The target is nodulation protein A from the Terrabacteria group, possibly a single domain of it: MMAGLVWTLRWEADLSRDEHDALATLLSCIYPEHHATFAEGRSWSGARPEGRVIGYSEDRPVAHLGFIRRTLRINEDSSLLVGDVGLVGVEPSLHGSGIGLRLLEEASTSFHNLALPFGFLTCRPSVVPFYERGGWKELPGQATRMIDNDLQPETYTGPALALPVLASMSEWPSGQTVIRDGLEV

The starting design is a 69-residue minibinder: VEEITEEEFLEKLKEYDPESVELFLEHKDELAKSTKPDSGFPPNYAEVDGYIYFFHEGEYYKIDRAELQ

The two are predicted to dock like this:
């Protein structure tokens, strides 16, 4: 029963205030433990997305994935361009309908159309199986360095996953440290 | 927002998505430490009858969904 959903890549600069209000409402329901973060039309938490993959039921957003095109450094020896992903979720009342996997498919298509080699994300362990069903591959033994909201270095040692898009996983550079220069999406 | 018990939260989580109960219990300690939005999927919340039930920083809550608009 996914007929009637409209899937669109939306660029951040094209979203109106009313559209940000609708996204903030969705995100506050998806992340109820962080609902205050999304007050007053704030439809982001860390790094502002460059673009959004959105599923609409009629005119209401019900599925969301934010991304920014970003260069990662691997052990300071290599660099690669990724679609760095965050704020992934689906309207709670539609859970169990296959919309989450469709969202990952639409994001993969969008990244292909942008000629990106990979997607990248960090997540908590409980959702790794969801991303793996969407074709994402866990990067074993990997630490991710980034900047927290207080502008301090942060190292995350939990799951990091890559999506092969135009490149294969054999082209992901070897190394145990990914450096994400900036805030997580 | 109203504080609730673990028992009430788990009852609502079971009603919403029974598979998430074991997943929540497996990851409870890690979920208690979450300070930023991550992936917006269970097991740390449920929606039943217009209320959203959620776990945050070791405590359990519910909120009328209408208050999130």
């Amino acid at each position: 029963m996914m007929a009637g959903l409209v899937w669109t890549l939306r660029w951040e600069a094209d979203l109106s205030r009313d559209e940000h209000d609708a996204l903030a409402t969705l995100l506050s329901c998806i992340y109820p433990e962080h609902h205050a973060t999304f007050a007053e039309g704030r439809s982001w938490s860390g790094a502002r997305p460059e673009g959004r993959v959105i599923g609409y039921s009629e005119d209401r957003p019900v599925a969301h994935l934010g991304f920014i095109r970003r260069t990662l450094r691997i052990n300071e020896d290599s660099s690669l361009l990724v679609g760095d992903v965050g704020l992934v979720g689906v309207e709670p009342s539609l859970h169990g309908s296959g919309i989450g996997l469709r969202l990952l498919e639409e994001a993969s298509t969008s990244f292909h159309n942008l000629a990106l080699p990979f997607g990248f994300l960090t997540c908590r362990p409980s959702v790794v199986p969801f991303y793996e069903r969407g074709g994402w591959k866990e990067l074993p033994g990997q630490a991710t360095r980034m900047i927290d909201n207080d502008l301090q270095p942060e190292t995350y040692t939990g799951p990091a996953l890559a999506l092969p898009v135009l490149a294969s996983m054999s082209e992901w550079p070897s190394g145990q440290t990914v450096i994400r220069d900036g805030l997580e999406v | 927002v109203e504080e609730i018990t673990e028992e009430e939260f788990l009852e609502k989580l079971k009603e919403y998505d029974p598979e998430s109960v074991e997943l929540f219990l497996e990851h409870k300690d890690e979920l208690a430490k979450s300070t930023k939005p991550d992936s917006g999927f269970p097991p740390n919340y449920a929606e039943v009858d217009g209320y959203i039930y959620f776990f945050h920083e070791g405590e359990y809550y519910k909120i009328d969904r209408a208050e999130l608009q």

The site combines target loops at Tyr31–His34, Val88–His95 and Cys123–Arg124 with neighbouring helical residues, including Cys29, Pro125 and Phe130. The binder meets it with two helices, a long loop, a pair of strands and its C-terminal tail. All structures and binding effects described here are computed, not measured. Each mutant is compared with the parent, the best design up to that point.

## Mutant 1: position 39

On the matter of p.Ser39Gln, predicted binding suffers. In the binder's long loop, Ser39 hydrogen-bonds to the target's Tyr131 and, through its backbone, to Arg124, while resting against Val127. Glutamine keeps only a nonbonded contact with Tyr131. The longer side chain probably fits poorly where serine tucks in.

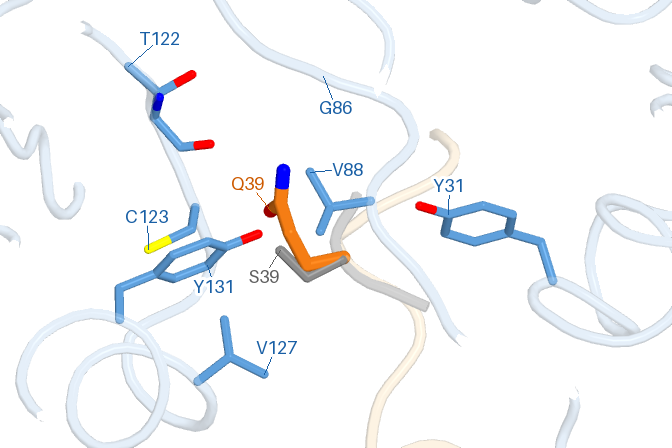
The p.Ser39Gln mutation near target Tyr31, Val127 and Tyr131, with the old side chain gray, the new one orange and target residues blue. The close-ups each come from a single predicted structure, whose polar contacts are dashed; the discussion ignores those that don't recur across predictions.

## Mutant 2: positions 45 and 69

When introduced together, p.Tyr45Phe and p.Gln69His are predicted to impair binding. Tyr45, in the binder's first strand, lies against target Pro32 and Pro92; phenylalanine retains only Pro92. Binder Ser39 also parts from target Tyr131. The terminal residue merely grazes target Thr25 in either form, so position 45 is the likelier cause, though neither mutation is tested alone.

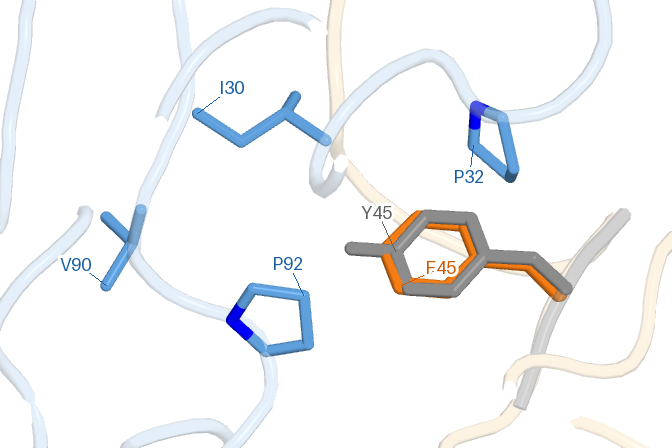
The p.Tyr45Phe mutation beside target Ile30, Pro32, Val90 and Pro92.

## Mutant 3: position 38

For predicted binding, p.Asp38Glu is about neutral. The binder's loop residue Asp38 contacts target Cys123 and hydrogen-bonds to Tyr31 and Arg124, but lies near the like-charged Glu184. Glutamate simply rests against Arg124, and relief of that repulsion may offset the lost bonds. Binder Ser39 again leaves target Tyr131, so that contact appears dispensable.

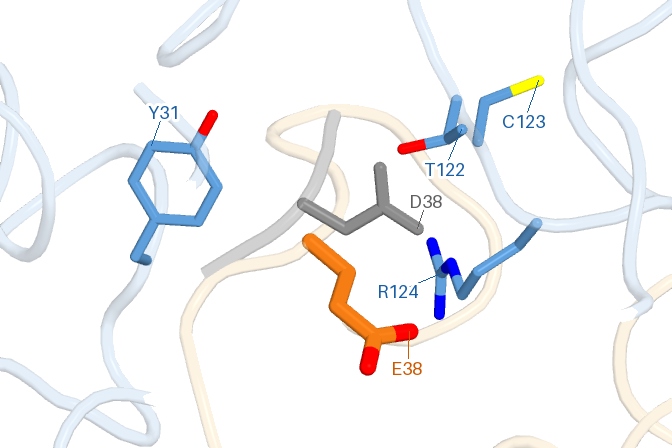
The p.Asp38Glu mutation near target Tyr31, Cys123 and Arg124.

## Mutant 4: position 41

The p.Phe41Met variant is predicted to leave the binder about as able to bind the target. From the long loop, Phe41 covers a nonpolar patch formed by target Val88, Gly89, Val90 and Phe130, and its backbone bonds to Arg124. Methionine keeps only Phe130. The contacts do not explain why so little changes, and the parent retains phenylalanine.

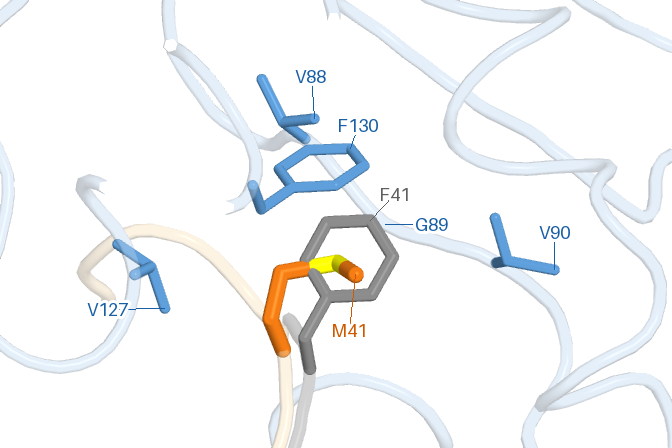
The p.Phe41Met mutation among target Val88, Gly89, Val90 and Phe130.

## Mutant 5: position 36

The computed binding verdict on p.Lys36Tyr is unfavorable. The backbone of binder Lys36, also in the long loop, bonds to target His34. Tyrosine gives this up and leans on target Glu184, while binder Ser39 and Glu47 lose hydrogen bonds. A flexible cation plausibly suits this acidic neighbourhood better than an uncharged ring.

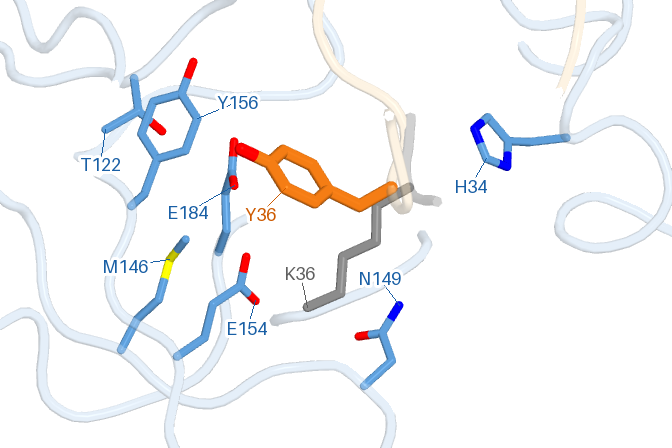
The p.Lys36Tyr mutation near target His34, Glu154 and Glu184.

## Mutant 6: positions 31 and 68

Predicted binding with p.Leu31Met and p.Leu68Tyr worsens sharply. In the parent, Leu31 of the second helix touches target Arg124, and Leu68 in the tail nestles against target Ser28, Cys29 and His35. The mutant cannot be placed reliably on the target, so its contacts are unknown. Tyrosine may be too bulky for the leucine's place, but either mutation could be responsible.

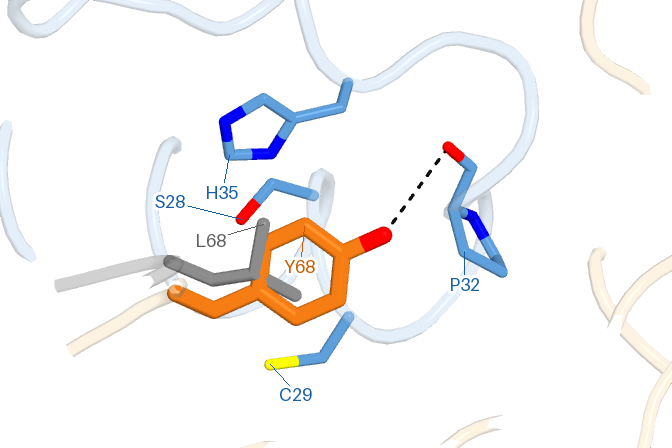
The p.Leu68Tyr mutation with target Ser28, Cys29, Pro32 and His35.

## Mutant 7: positions 42 and 47

With p.Pro42Ala and p.Glu47Leu, predicted binding improves. Glu47, in the binder's first strand, lies on target Pro92 and Ser93 and bonds to the Ser93 backbone, but sits close to the negative Glu91. Leucine sacrifices the hydrogen bond, keeps the packing and removes the like-charge pairing. In the loop, Pro42 touches target His95, whereas alanine only brushes Ser126 and Val127.

Elsewhere, binder Glu30 gains a salt bridge to target Arg124, as binder Asp38 and Ser39 lose hydrogen bonds to it. Charge relief is an attractive explanation, but the two mutations cannot be separated. Both pass into the new parent.

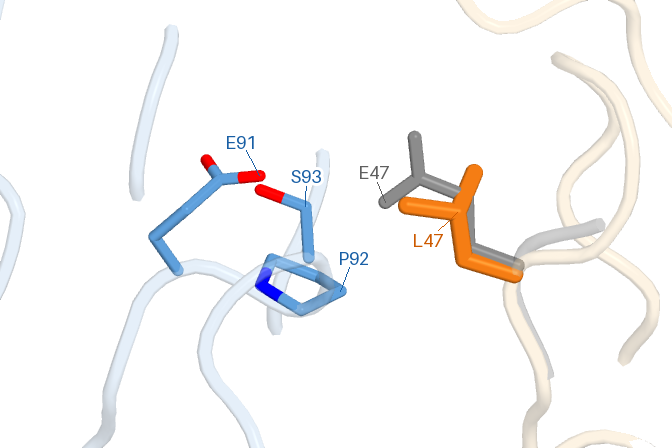
The p.Glu47Leu mutation beside target Glu91, Pro92 and Ser93.

## Mutant 8: position 41

When introduced into this new parent, p.Phe41Met improves predicted binding. Phenylalanine here contacts target Val88, Gly89, Val90, Gly100 and Phe130. Methionine holds Gly89, Val90 and Phe130, and binder Ser39 now lies against target Arg124 and bonds to its backbone. A flexible nonpolar chain may let the loop settle better beside Ala42. The same mutation was neutral earlier, so its value evidently depends on context. Met41 is carried forward.

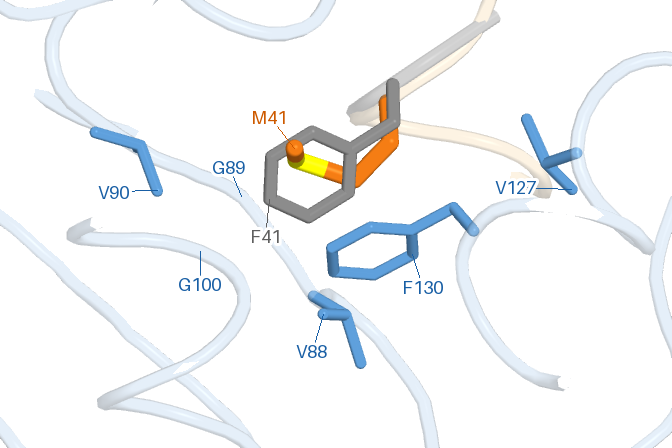
The p.Phe41Met mutation among target Gly89, Val90, Gly100 and Phe130.

## Mutant 9: positions 40 and 69

For predicted binding, the pairing of p.Gly40Val and p.Gln69Ser is strongly detrimental. Binder Gly40 forms a backbone hydrogen bond to target Tyr31. Valine instead bonds to Val88 and presses on Val88 and Gly89, while binder Ser39 loses its hold on target Arg124. Position 69 remains at the fringe, near target Thr25. The likelier cause, though not isolated, is a branched side chain displacing a loop that needs glycine's compactness.

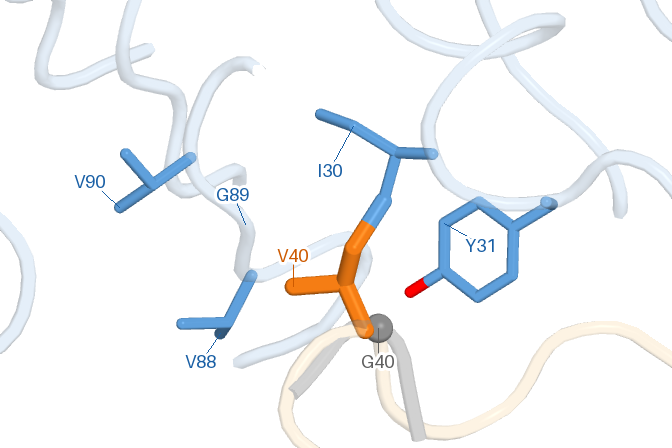
The p.Gly40Val mutation near target Tyr31, Val88 and Gly89.

## Mutant 10: position 41

The p.Met41Tyr variant is expected to leave the binder less able to bind the target. Tyrosine keeps methionine's contacts with target Gly89, Val90 and Phe130 and adds Gly100, so lost contacts are not the explanation. Phenylalanine also trails methionine in this background, suggesting that a rigid ring fits less comfortably. The hydroxyl may additionally be costly to bury.

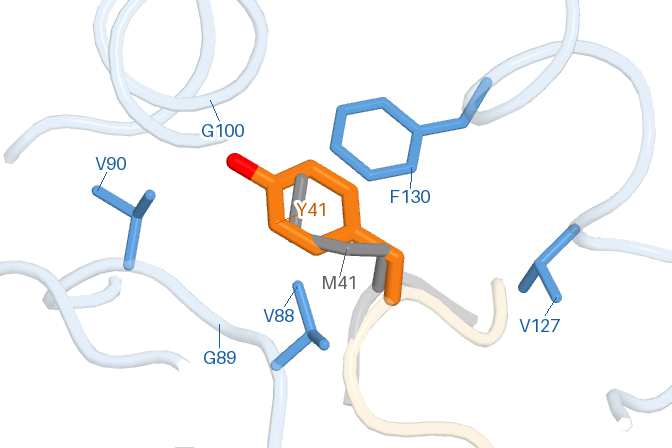
The p.Met41Tyr mutation among target Gly89, Val90, Gly100 and Phe130.

## Mutant 11: positions 36 and 68

The computed binding verdict on p.Lys36Phe with p.Leu68Glu is much worse. In this parent, Lys36 forms salt bridges with target Glu154 and Glu184 as well as its backbone bond to His34. Phenylalanine abandons these for target Ser45 and Asn149. In the tail, glutamate stays against target Ser28 and His35 but loses leucine's contact with Cys29 and backbone bond to Ser28. Both changes may contribute, and the first echoes the tyrosine result at position 36.

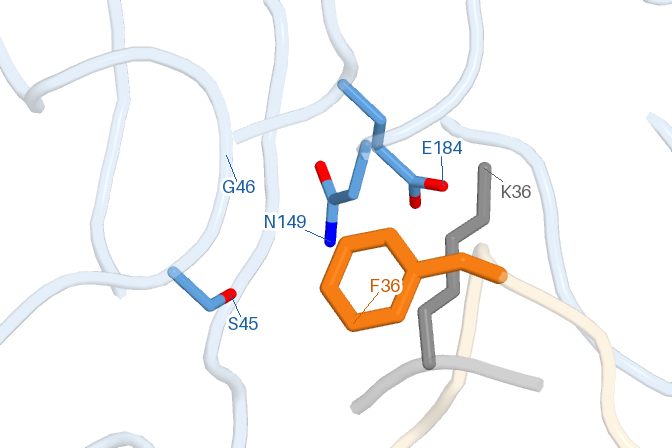
The p.Lys36Phe mutation near target Ser45, Asn149 and Glu184, with the old binder laid onto the new pose.

## Mutant 12: position 31

Predicted binding with p.Leu31Ile holds roughly steady. This position in the binder's second helix now only skims target Ser126, with either isomer. Such a peripheral residue presumably has little to gain or lose from a change in branching. The parent keeps leucine.

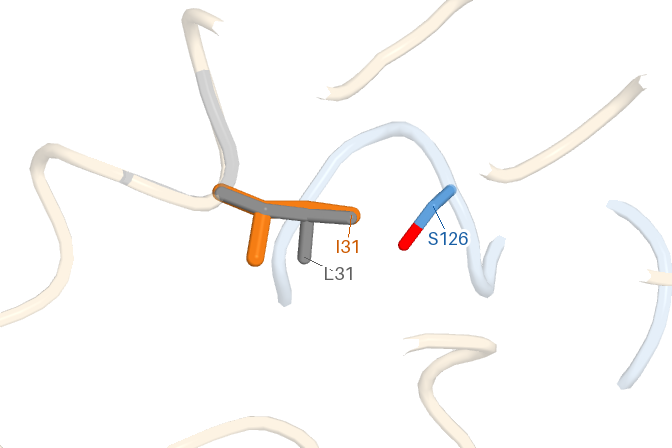
The p.Leu31Ile mutation beside target Ser126.

## Mutant 13: position 35

On the matter of p.Thr35Ser, predicted binding declines. Either residue at this binder loop position makes only glancing contact with target His34, so direct contacts do not account for the result. Binder Asn44 loses its hydrogen bond to target Glu33, and binder Ser34 gains one to target Arg124. Threonine's methyl group may help shape the loop.

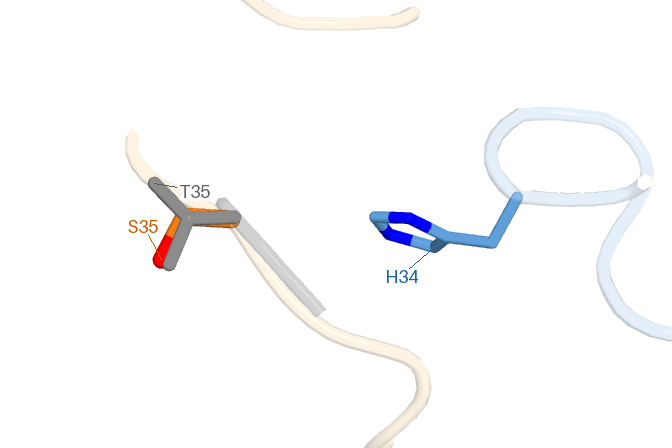
The p.Thr35Ser mutation beside target His34.

## Mutant 14: positions 39 and 54

When introduced together, p.Ser39Pro and p.Phe54Met are predicted to impair binding severely. Proline touches target Val127 and Tyr131 but lacks serine's hydrogen bond to the Arg124 backbone. Nearby, binder Pro37 loses target Phe38 and Ser45, and binder Gly40 trades its bond to target Tyr31 for one to Val88. In the second strand, methionine preserves phenylalanine's contacts with target Pro32 and Glu33. This points toward loop distortion by proline, without clearing position 54.

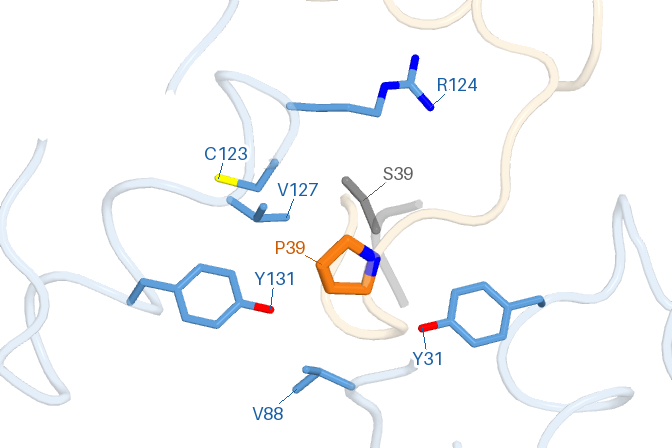
The p.Ser39Pro mutation near target Arg124, Val127 and Tyr131.

## Mutant 15: positions 17 and 41

For predicted binding, p.Asp17Ile combined with p.Met41Arg is highly detrimental. Position 17, just after the binder's first helix, touches target His95 in both forms. Arginine at 41 loses methionine's packing and scarcely reaches target Val88, Val90 and Val127, while binder Ser39 comes away from target Arg124 and Val127. A charge probably suits the nonpolar patch poorly, although isoleucine may share the blame.

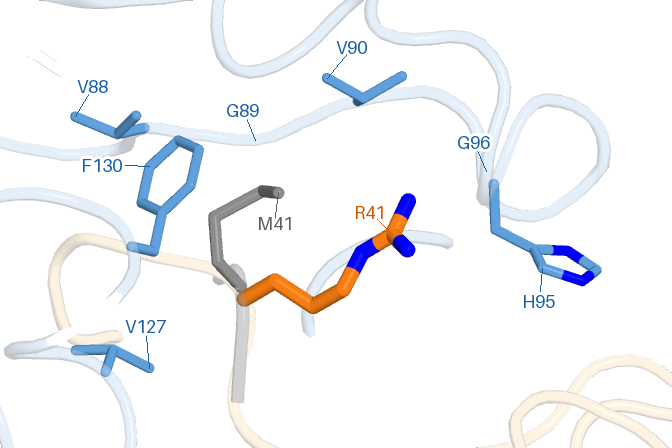
The p.Met41Arg mutation near target Val88, Val90, Val127 and Phe130.

## Mutant 16: position 34

The p.Ser34Tyr variant is predicted to leave the binder far less able to bind the target. Binder Ser34, in the long loop, has little contact with target His34 and Arg124. Tyrosine lies directly against Arg124, but binder Glu30 and Ser39 lose their hydrogen bonds to that residue, and binder Asp38 approaches the like-charged target Glu184. The ring seems to gain its contact by disturbing its neighbours.

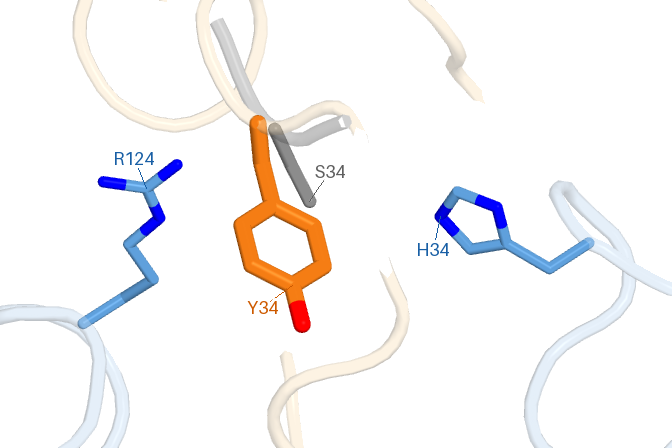
The p.Ser34Tyr mutation beside target His34 and Arg124.

## The resulting design

The best design overall is mutant 8, which carries p.Phe41Met, p.Pro42Ala and p.Glu47Leu. Its interface is modelled with confidence, and its predicted binding is far better than that of the starting design.

Its sequence is: VEEITEEEFLEKLKEYDPESVELFLEHKDELAKSTKPDSGMAPNYALVDGYIYFFHEGEYYKIDRAELQ

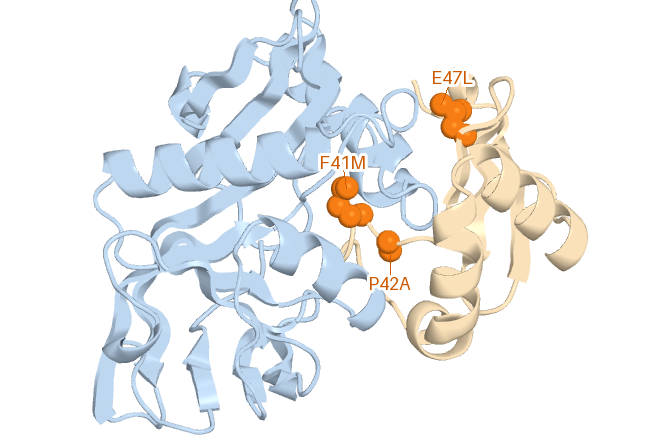
The whole final complex, with the target pale blue, the binder pale orange and side chains that differ from the start shown as orange spheres.

## What the target favors

The predictions place much of the interface on the binder's long loop. They favor a cation at 36 for target Glu154 and Glu184, small residues at 34, 39 and 40, and threonine over serine at 35. Target Arg124 is met by the acidic binder residues Glu30 and Asp38 and by the hydrogen bond from Ser39. Position 41 favors a flexible nonpolar side chain against target Gly89, Val90 and Phe130, at least alongside Ala42 and Leu47.

Outside the loop, the favored design sets uncharged Leu47 near target Glu91, Tyr45 across target Pro32 and Pro92, and Leu68 against target Cys29. These preferences are less certain because they come from paired mutations.

The predictions argue against aromatic residues at binder positions 34 and 36, glutamine at 39 and tyrosine at 41. More tentatively, they disfavor proline at 39, valine at 40, arginine at 41, and bulk or charge at 68. Above all, they favor side chains that leave the loop seated, since added contacts can come at the expense of neighbouring hydrogen bonds.